# Reviewing a minibinder against excinuclease ABC subunit C

A tryptophan on a helix, with two helical phenylalanines for company, is the landmark of this site on bacterial excinuclease ABC subunit C, a DNA repair protein. The sequence used may cover only one domain.

Target sequence: MFYTYIIYSESTDSYYTGYTSVGVESRVAKHNKGGNRSTKSGIPWQVVYCKSLRSKTEAIKWENFIKDQKSRQFIEKLINSEENECDIAQQ

Starting binder, 80 residues: MSEEDKEIIRETINLVMDGNKEEARKRFKKMSDENRRALLRALAMIAYFLKGISEEDFKKLLKKLEKELTLEALFDFLAQ

Co-folded model of the target and the binder:
Amino acid sequence: MFYTYIIYSESTDSYYTGYTSVGVESRVAKHNKGGNRSTKSGIPWQVVYCKSLRSKTEAIKWENFIKDQKSRQFIEKLINSEENECDIAQQ
Amino acid sequence: MSEEDKEIIRETINLVMDGNKEEARKRFKKMSDENRRALLRALAMIAYFLKGISEEDFKKLLKKLEKELTLEALFDFLAQ
């Protein structure tokens, strides 16, 4: 299973879009430990969007499309969409 | 594709997503065929990845849009 995800930094008020073939929680933990140069300055990060996809190719296509929009408004539409798999519901 | 063309396409995507179809049609009418193709592919991507149409319907939509370079072709497909 492959995932396209978006993480949010409250400290920088910014979003980062990525993909992963491992769990999104594990990937975000790596971001929060400083394992990615481009996200280091925005630690800590929290997951705000997740979408599971059948293939690596589709996850990368969707990631690139999201990045190409260069649009915070578009990201916020994704976050609020019914197709967002980020389950904030419970504990 | 020029950065100006990309911006026009992004603005039109936002109009469609906000439900402002009439303004989107006005913008579409002024586009080159190259920009119309790019916009329609982007909207098909949104239908697939954001609105969750099936992979089969996504492929059918792309084929339809290759033949019919119009917003109506997209809207009619998604309405059925």
């Amino acid at each position: 299973m492959f995932y396209t995800y978006i993480i949010y930094s409250e400290s920088t008020d910014s979003y980062y879009t990525g993909y992963t073939s491992v769990g999104v929680e594990s990937r975000v933990a790596k971001h929060n430990k400083g394992g990615n140069r481009s996200t280091k300055s925005g630690i800590p990060w929290q997951v705000v969007y997740c979408k599971s996809l059948r293939s690596k190719t589709e996850a990368i296509k969707w990631e690139n499309f999201i990045k190409d929009q260069k649009s915070r408004q578009f990201i916020e539409k994704l976050i609020n969409s019914e197709e967002n798999e980020c389950d904030i519901a419970q504990q | 594709m020029s950065e100006e063309d990309k911006e026009i396409i992004r603005e039109t995507i936002n109009l469609v997503m906000d439900g402002n179809k009439e303004e989107a049609r006005k913008r579409f009418k002024k586009m080159s065929d190259e920009n119309r193709r790019a916009l329609l592919r982007a909207l098909a991507m949104i239908a697939y990845f954001l609105k969750g149409i099936s992979e089969e319907d996504f492929k059918k939509l792309l084929k339809k849009l290759e033949k019919e370079l119009t917003l109506e072709a997209l809207f009619d497909f998604l309405a059925q």

The tryptophan is target W62, and the phenylalanines are target F65 and F74. The binder initially covers them with helices 1 and 3, with salt bridges to target R54, K70 and K77 around the edges. All structures here are computed, and every verdict on binding comes from those models, not from measurement. Each variant is built on and compared with the parent sequence, meaning the best design up to that point.

## Helix 1 and the aromatic patch

I read M17Y/D18L as a large loss for predicted binding. In the parent, binder M17 rests against target F74 and K77, while binder D18 forms a salt bridge with K77. The variant adds a rigid ring and removes that charge, and it cannot be placed reliably on the target. The effects of the two mutations cannot be separated.

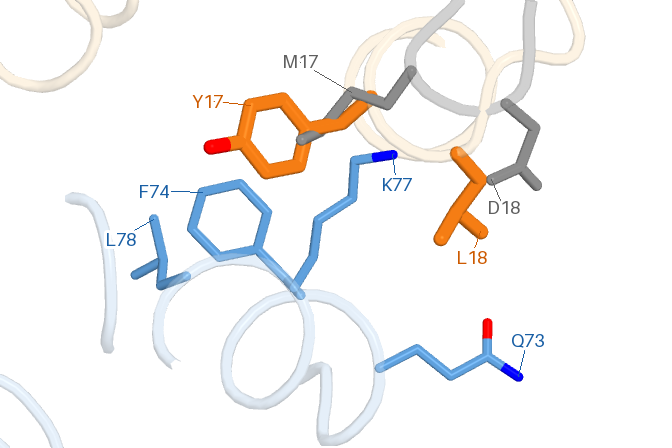
M17Y/D18L near target Q73, F74, K77 and L78, with old side chains in gray, new ones in orange and target residues in blue. Here and below, any dashes link polar atoms that lie close in one sampled model; some don't hold up in repeat predictions, and the text doesn't count them.

Set against the parent sequence, the A42G variant has superior predicted binding. The alanine on binder helix 3 lies against target F65, which glycine only grazes. Binder I13 now reaches F65 and binder M45 reaches target W62, so removing the methyl group may let the surfaces settle closer. The gain comes despite losing the D18 salt bridge and the contact of binder F49 with target E58. A42G is carried forward.

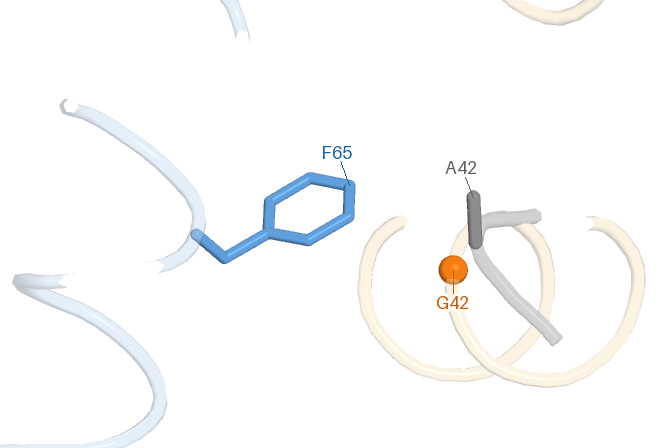
A42G beside target F65.

Following F49D, the target is expected to be bound far worse. Binder F49, on helix 3, sits against target L53 and W62, and with aspartate no dependable complex emerges. A short, charged side chain is probably a poor substitute for a ring on this hydrophobic surface.

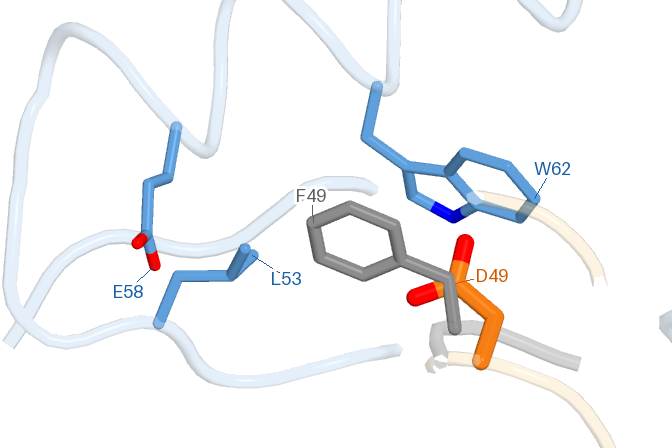
F49D with target L53, E58 and W62, the variant overlaid on the earlier design's pose.

## Helix 4 and the margins of the interface

The F58Y mutation boosts predicted affinity. Binder F58, on helix 4, has no consistent contact with the target, and tyrosine just brushes target E58. The added hydroxyl may suit this polar edge, although so light a touch does not fully explain the gain. F58Y joins the parent sequence.

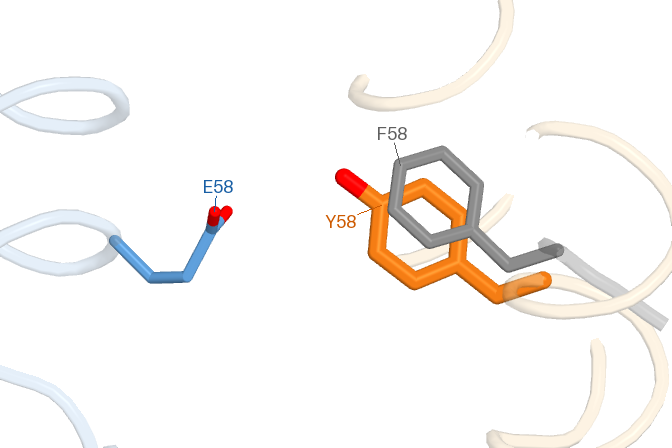
Binder F58Y beside target E58.

In the models, A47D makes the binder bind no differently. This helix 3 position has no lasting target contact as either alanine or aspartate, which is presumably why it tolerates a charge. Binder M45 loses its contact with target K61 at no evident cost. The parent keeps its alanine.

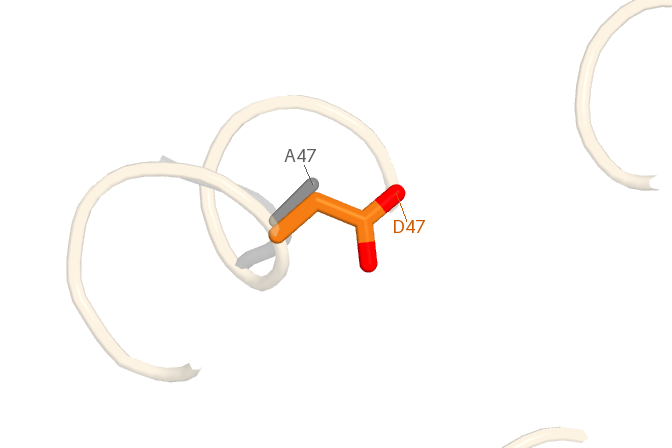
A47D, with no target residue near enough to be drawn.

After I13V/K21I, predicted affinity is higher. Binder position 13, on helix 1, stays against target F65 with one carbon fewer, while position 21, on helix 2, makes no regular target contact before or after. The only new feature is binder K59 approaching target R54, a like-charge pairing. The contacts do not explain the gain, and neither mutation can claim it alone. Both are carried forward.

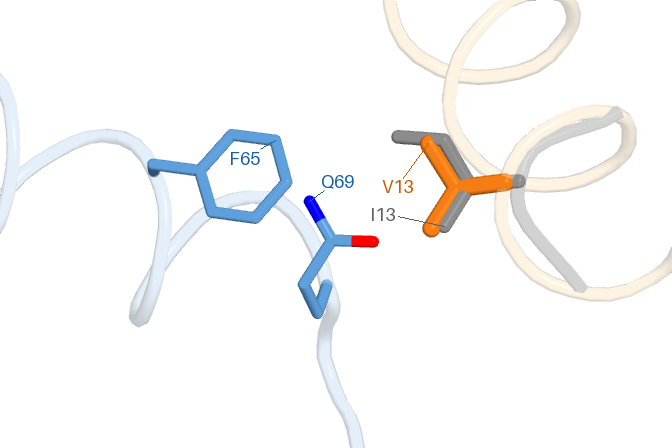
I13V near target F65 and Q69.

## The end of helix 3 and its helix 4 neighbor

As I see it, L50D is a large loss for modelled binding. Binder L50, on helix 3, now nestles against target K77 and L78, and its backbone hydrogen-bonds to target S81. Aspartate leaves the binding mode uncertain. Even with a lysine nearby, a carboxylate seems unable to replace leucine's nonpolar packing.

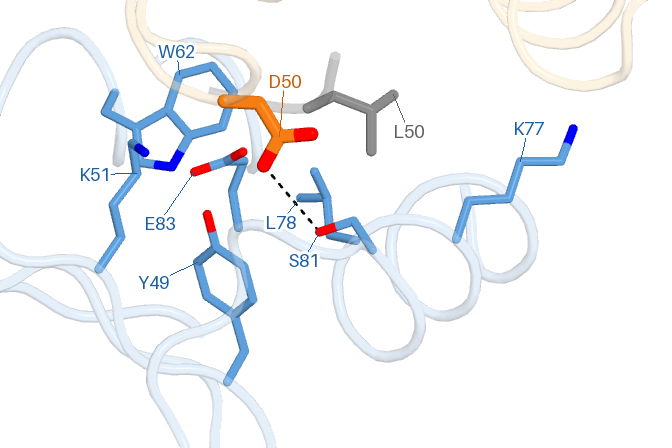
L50D among target Y49, K51, W62, K77, L78, S81 and E83.

Compared with the parent, the Y58V variant has far inferior predicted binding. Binder Y58 only skims target E58, yet with valine the complex is no longer modelled with confidence. Since phenylalanine also supports a complex, the ring may help hold the binder's own helices in place. Target contacts alone do not account for the drop.

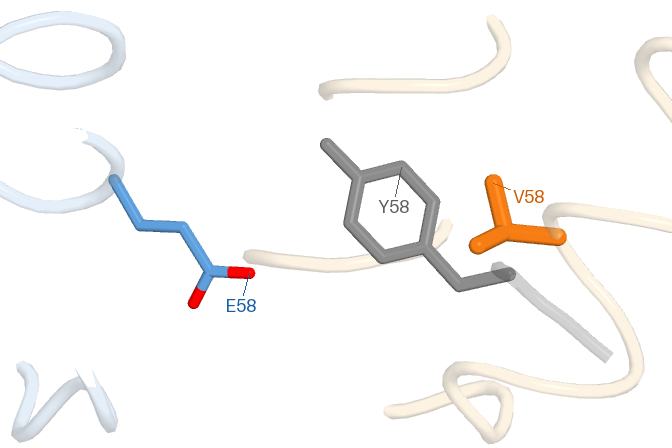
Binder Y58V beside target E58.

## The target loop and the central packing

With R10N/V13Y, the target is predicted to be bound much less well. On binder helix 1, R10 lies along target Q69 and V13 touches target F65. The asparagine hydrogen-bonds to target Q69 and S71, and the tyrosine contacts both F65 and Q69.

The binder shifts, and its N14 gains contacts with target Q73 and K77. However, binder K6 loses the packing and salt bridge it has with target D68 in the parent, and binder M45 leaves target W62. The new hydrogen bonds apparently do not compensate, though either mutation could be responsible.

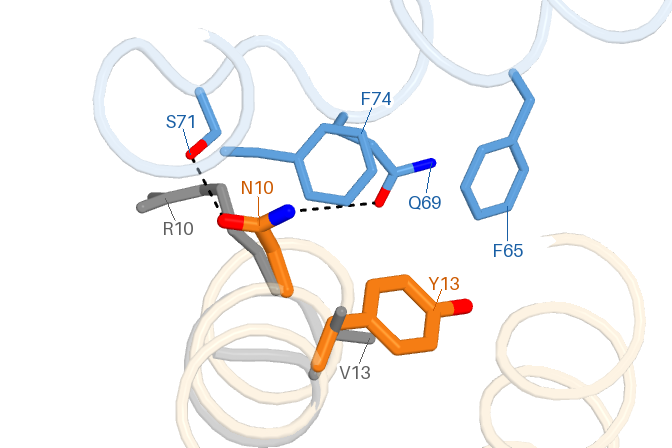
R10N/V13Y with target F65, Q69, S71 and F74, the old binder overlaid on the new pose.

The F49V mutation severely compromises computed affinity. In this parent, binder F49 spans target K51, L53 and W62, and valine gives no trustworthy placement. Taken with F49D, this suggests that hydrophobicity is not enough and that the position needs the reach and flat face of a ring.

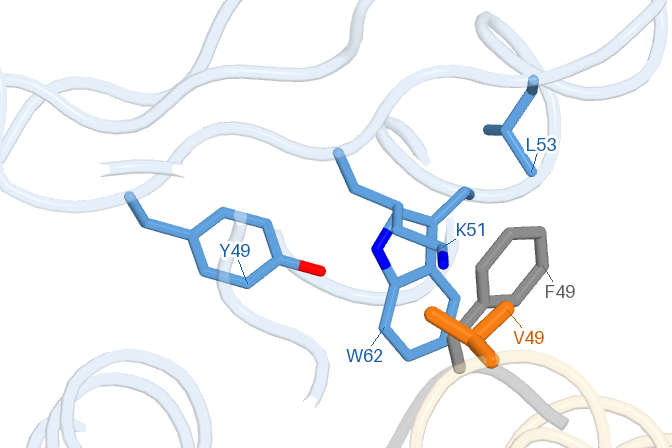
Binder F49V near target Y49, K51, L53 and W62.

G42P makes the modelled binder bind far worse. Proline presses on target F65 where glycine hardly meets it, and the binder moves. Binder M17 and D18 regain target K77, and binder Y48 hydrogen-bonds to target E58, but the salt bridges from binder E3 to target K70 and from binder K6 to target D68 break. Proline adds bulk where space seems scarce and may also distort helix 3.

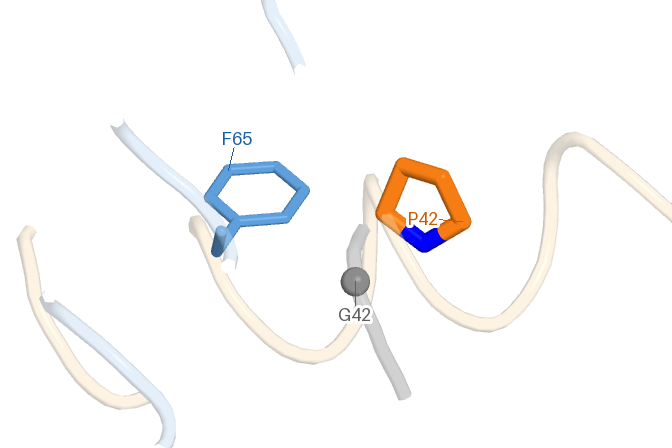
G42P beside target F65.

After R10S, predicted affinity is much lower. Serine keeps the arginine's contact with target Q69 and adds a hydrogen bond to that residue's backbone. Elsewhere, binder K6 stops packing against target D68, and binder L50 loses its backbone bond to target S81. The long arginine may help seat the whole binder in a way that serine cannot.

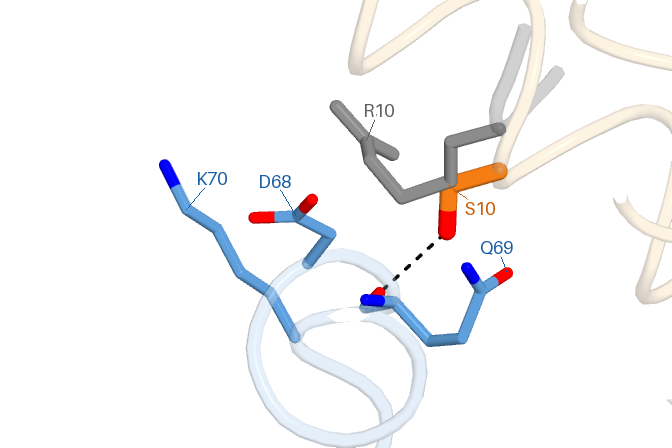
R10S near target D68, Q69 and K70.

To my eye, R10H is a major loss for predicted binding. Where arginine rests on target Q69, histidine contacts both D68 and Q69 and hydrogen-bonds to their backbones. The binder repositions, gaining contacts with target Q73 and K77, while binder K6 lets go of D68 and binder V13 leaves target F65. Every replacement of R10 tried adds local hydrogen bonds yet disturbs K6, which suggests that the seating of helix 1 matters more than those bonds.

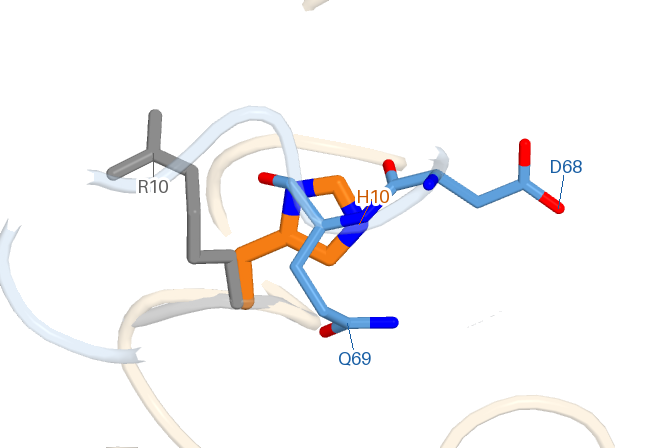
R10H with target D68 and Q69, the old binder overlaid on the new pose.

## Helix 3 along the aromatic patch

Against the parent sequence, the F49W/L50A variant shows far inferior computed binding. Tryptophan keeps the phenylalanine's contacts with target K51, L53 and W62 and adds target E58. Alanine touches W62 but gives up the leucine's hold on target K77, L78 and S81. Binder D18 recovers its salt bridge, while binder K6 loses target D68. Shortening L50 is a plausible cause, but tryptophan is not tested alone.

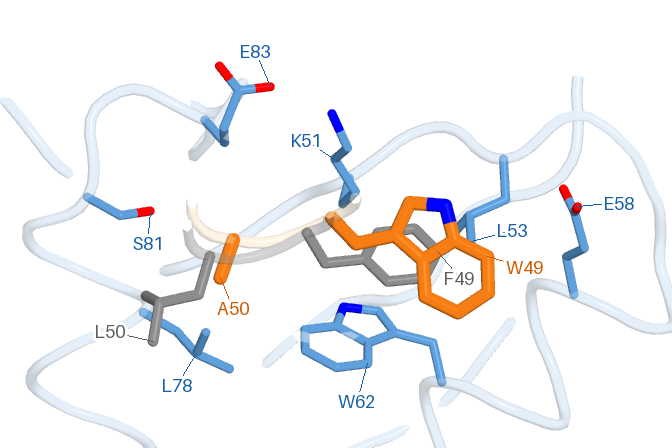
F49W/L50A among target K51, L53, E58, W62, L78, S81 and E83.

Following G42F, the target is expected to be held far more weakly. The new ring makes fuller contact with target F65 than glycine does, but binder I46 loses target F74 and binder L50 loses target K77. It probably acts as a wedge. Alanine, proline and phenylalanine all touch F65 more than glycine, and all fare worse.

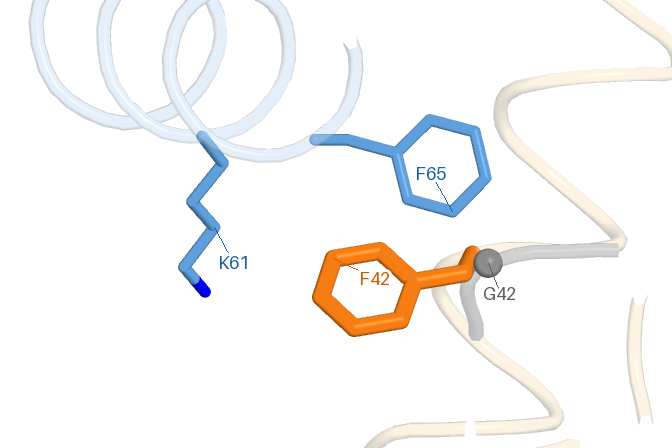
G42F near target K61 and F65.

The L50M mutation sharply reduces predicted affinity. Methionine keeps target L78 and reaches target F74, but loses leucine's contact with target K77 and the backbone bond to target S81. With even this conservative mutation doing poorly, the spot appears to favor leucine's branched shape as well as its hydrophobicity.

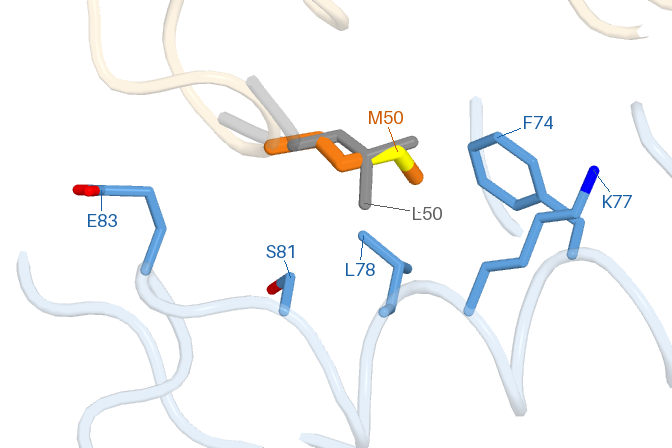
L50M among target F74, K77, L78, S81 and E83.

## The charged edge and the hydrophobic center

K59Y leaves the binder's predicted binding essentially unchanged. It removes the helix 4 lysine that sits near positively charged target R54 and substitutes a ring that grazes target E58. The repulsion is presumably weak, perhaps because solvent screens it. The parent keeps K59.

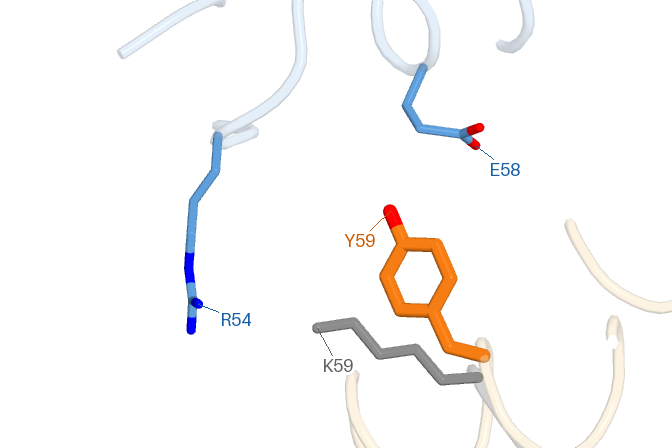
K59Y near target R54 and E58.

After M17Q/M45W, modelled affinity is much lower. In the parent, binder M17 covers target F74, and binder M45, on helix 3, fits against target K61, W62 and F65. The variant has no reliable docked position. Glutamine brings polarity to an aromatic contact and tryptophan may crowd the center, but their contributions cannot be told apart.

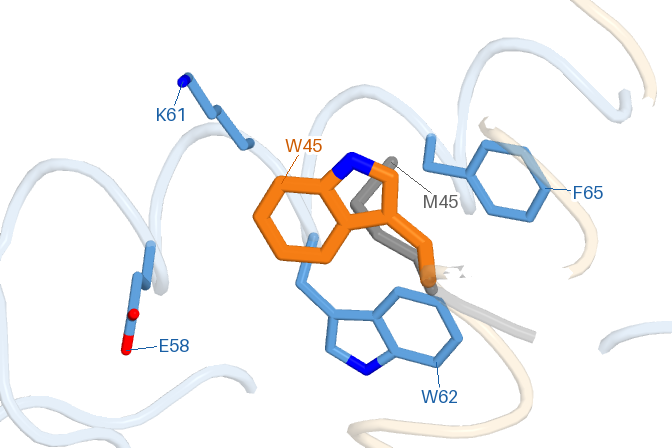
M45W near target E58, K61, W62 and F65.

## What the target asks of a binder

The best design carries I13V, K21I, A42G and F58Y. Its interface is modelled with confidence, and its predicted binding is far better than that of the starting binder.

Final sequence: MSEEDKEIIRETVNLVMDGNIEEARKRFKKMSDENRRALLRGLAMIAYFLKGISEEDYKKLLKKLEKELTLEALFDFLAQ

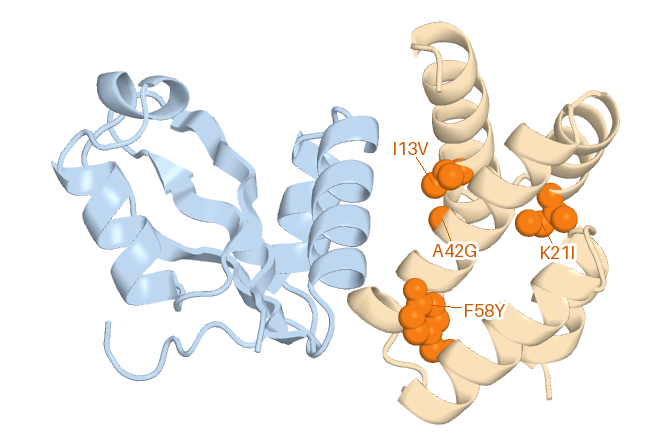
The final complex, with the target in pale blue, the binder in pale orange and side chains that differ from the start as orange spheres.

The predictions favor a closely fitted hydrophobic face. On binder helix 3, that means phenylalanine at 49 against target K51, L53 and W62, leucine at 50 against target K77 and L78, and glycine at 42 to leave room for target F65. Binder V13, M17, M45 and I46 complete the cover over the aromatic patch, although none is varied alone.

At the edges, the models favor arginine at binder position 10 beside target Q69 and an aromatic residue at binder position 58, preferably tyrosine. The best design also has salt bridges from binder E3, K6 and E55 to target K70, D68 and R54, respectively. Binder positions 47 and 59 each tolerate the one mutation tried.

The predictions argue against any added bulk at binder position 42, acidic or small side chains at 49 and 50, methionine at 50, valine at 58 and shorter polar residues at 10. On this target, an extra local contact is a poor bargain when it unseats the rest of the interface.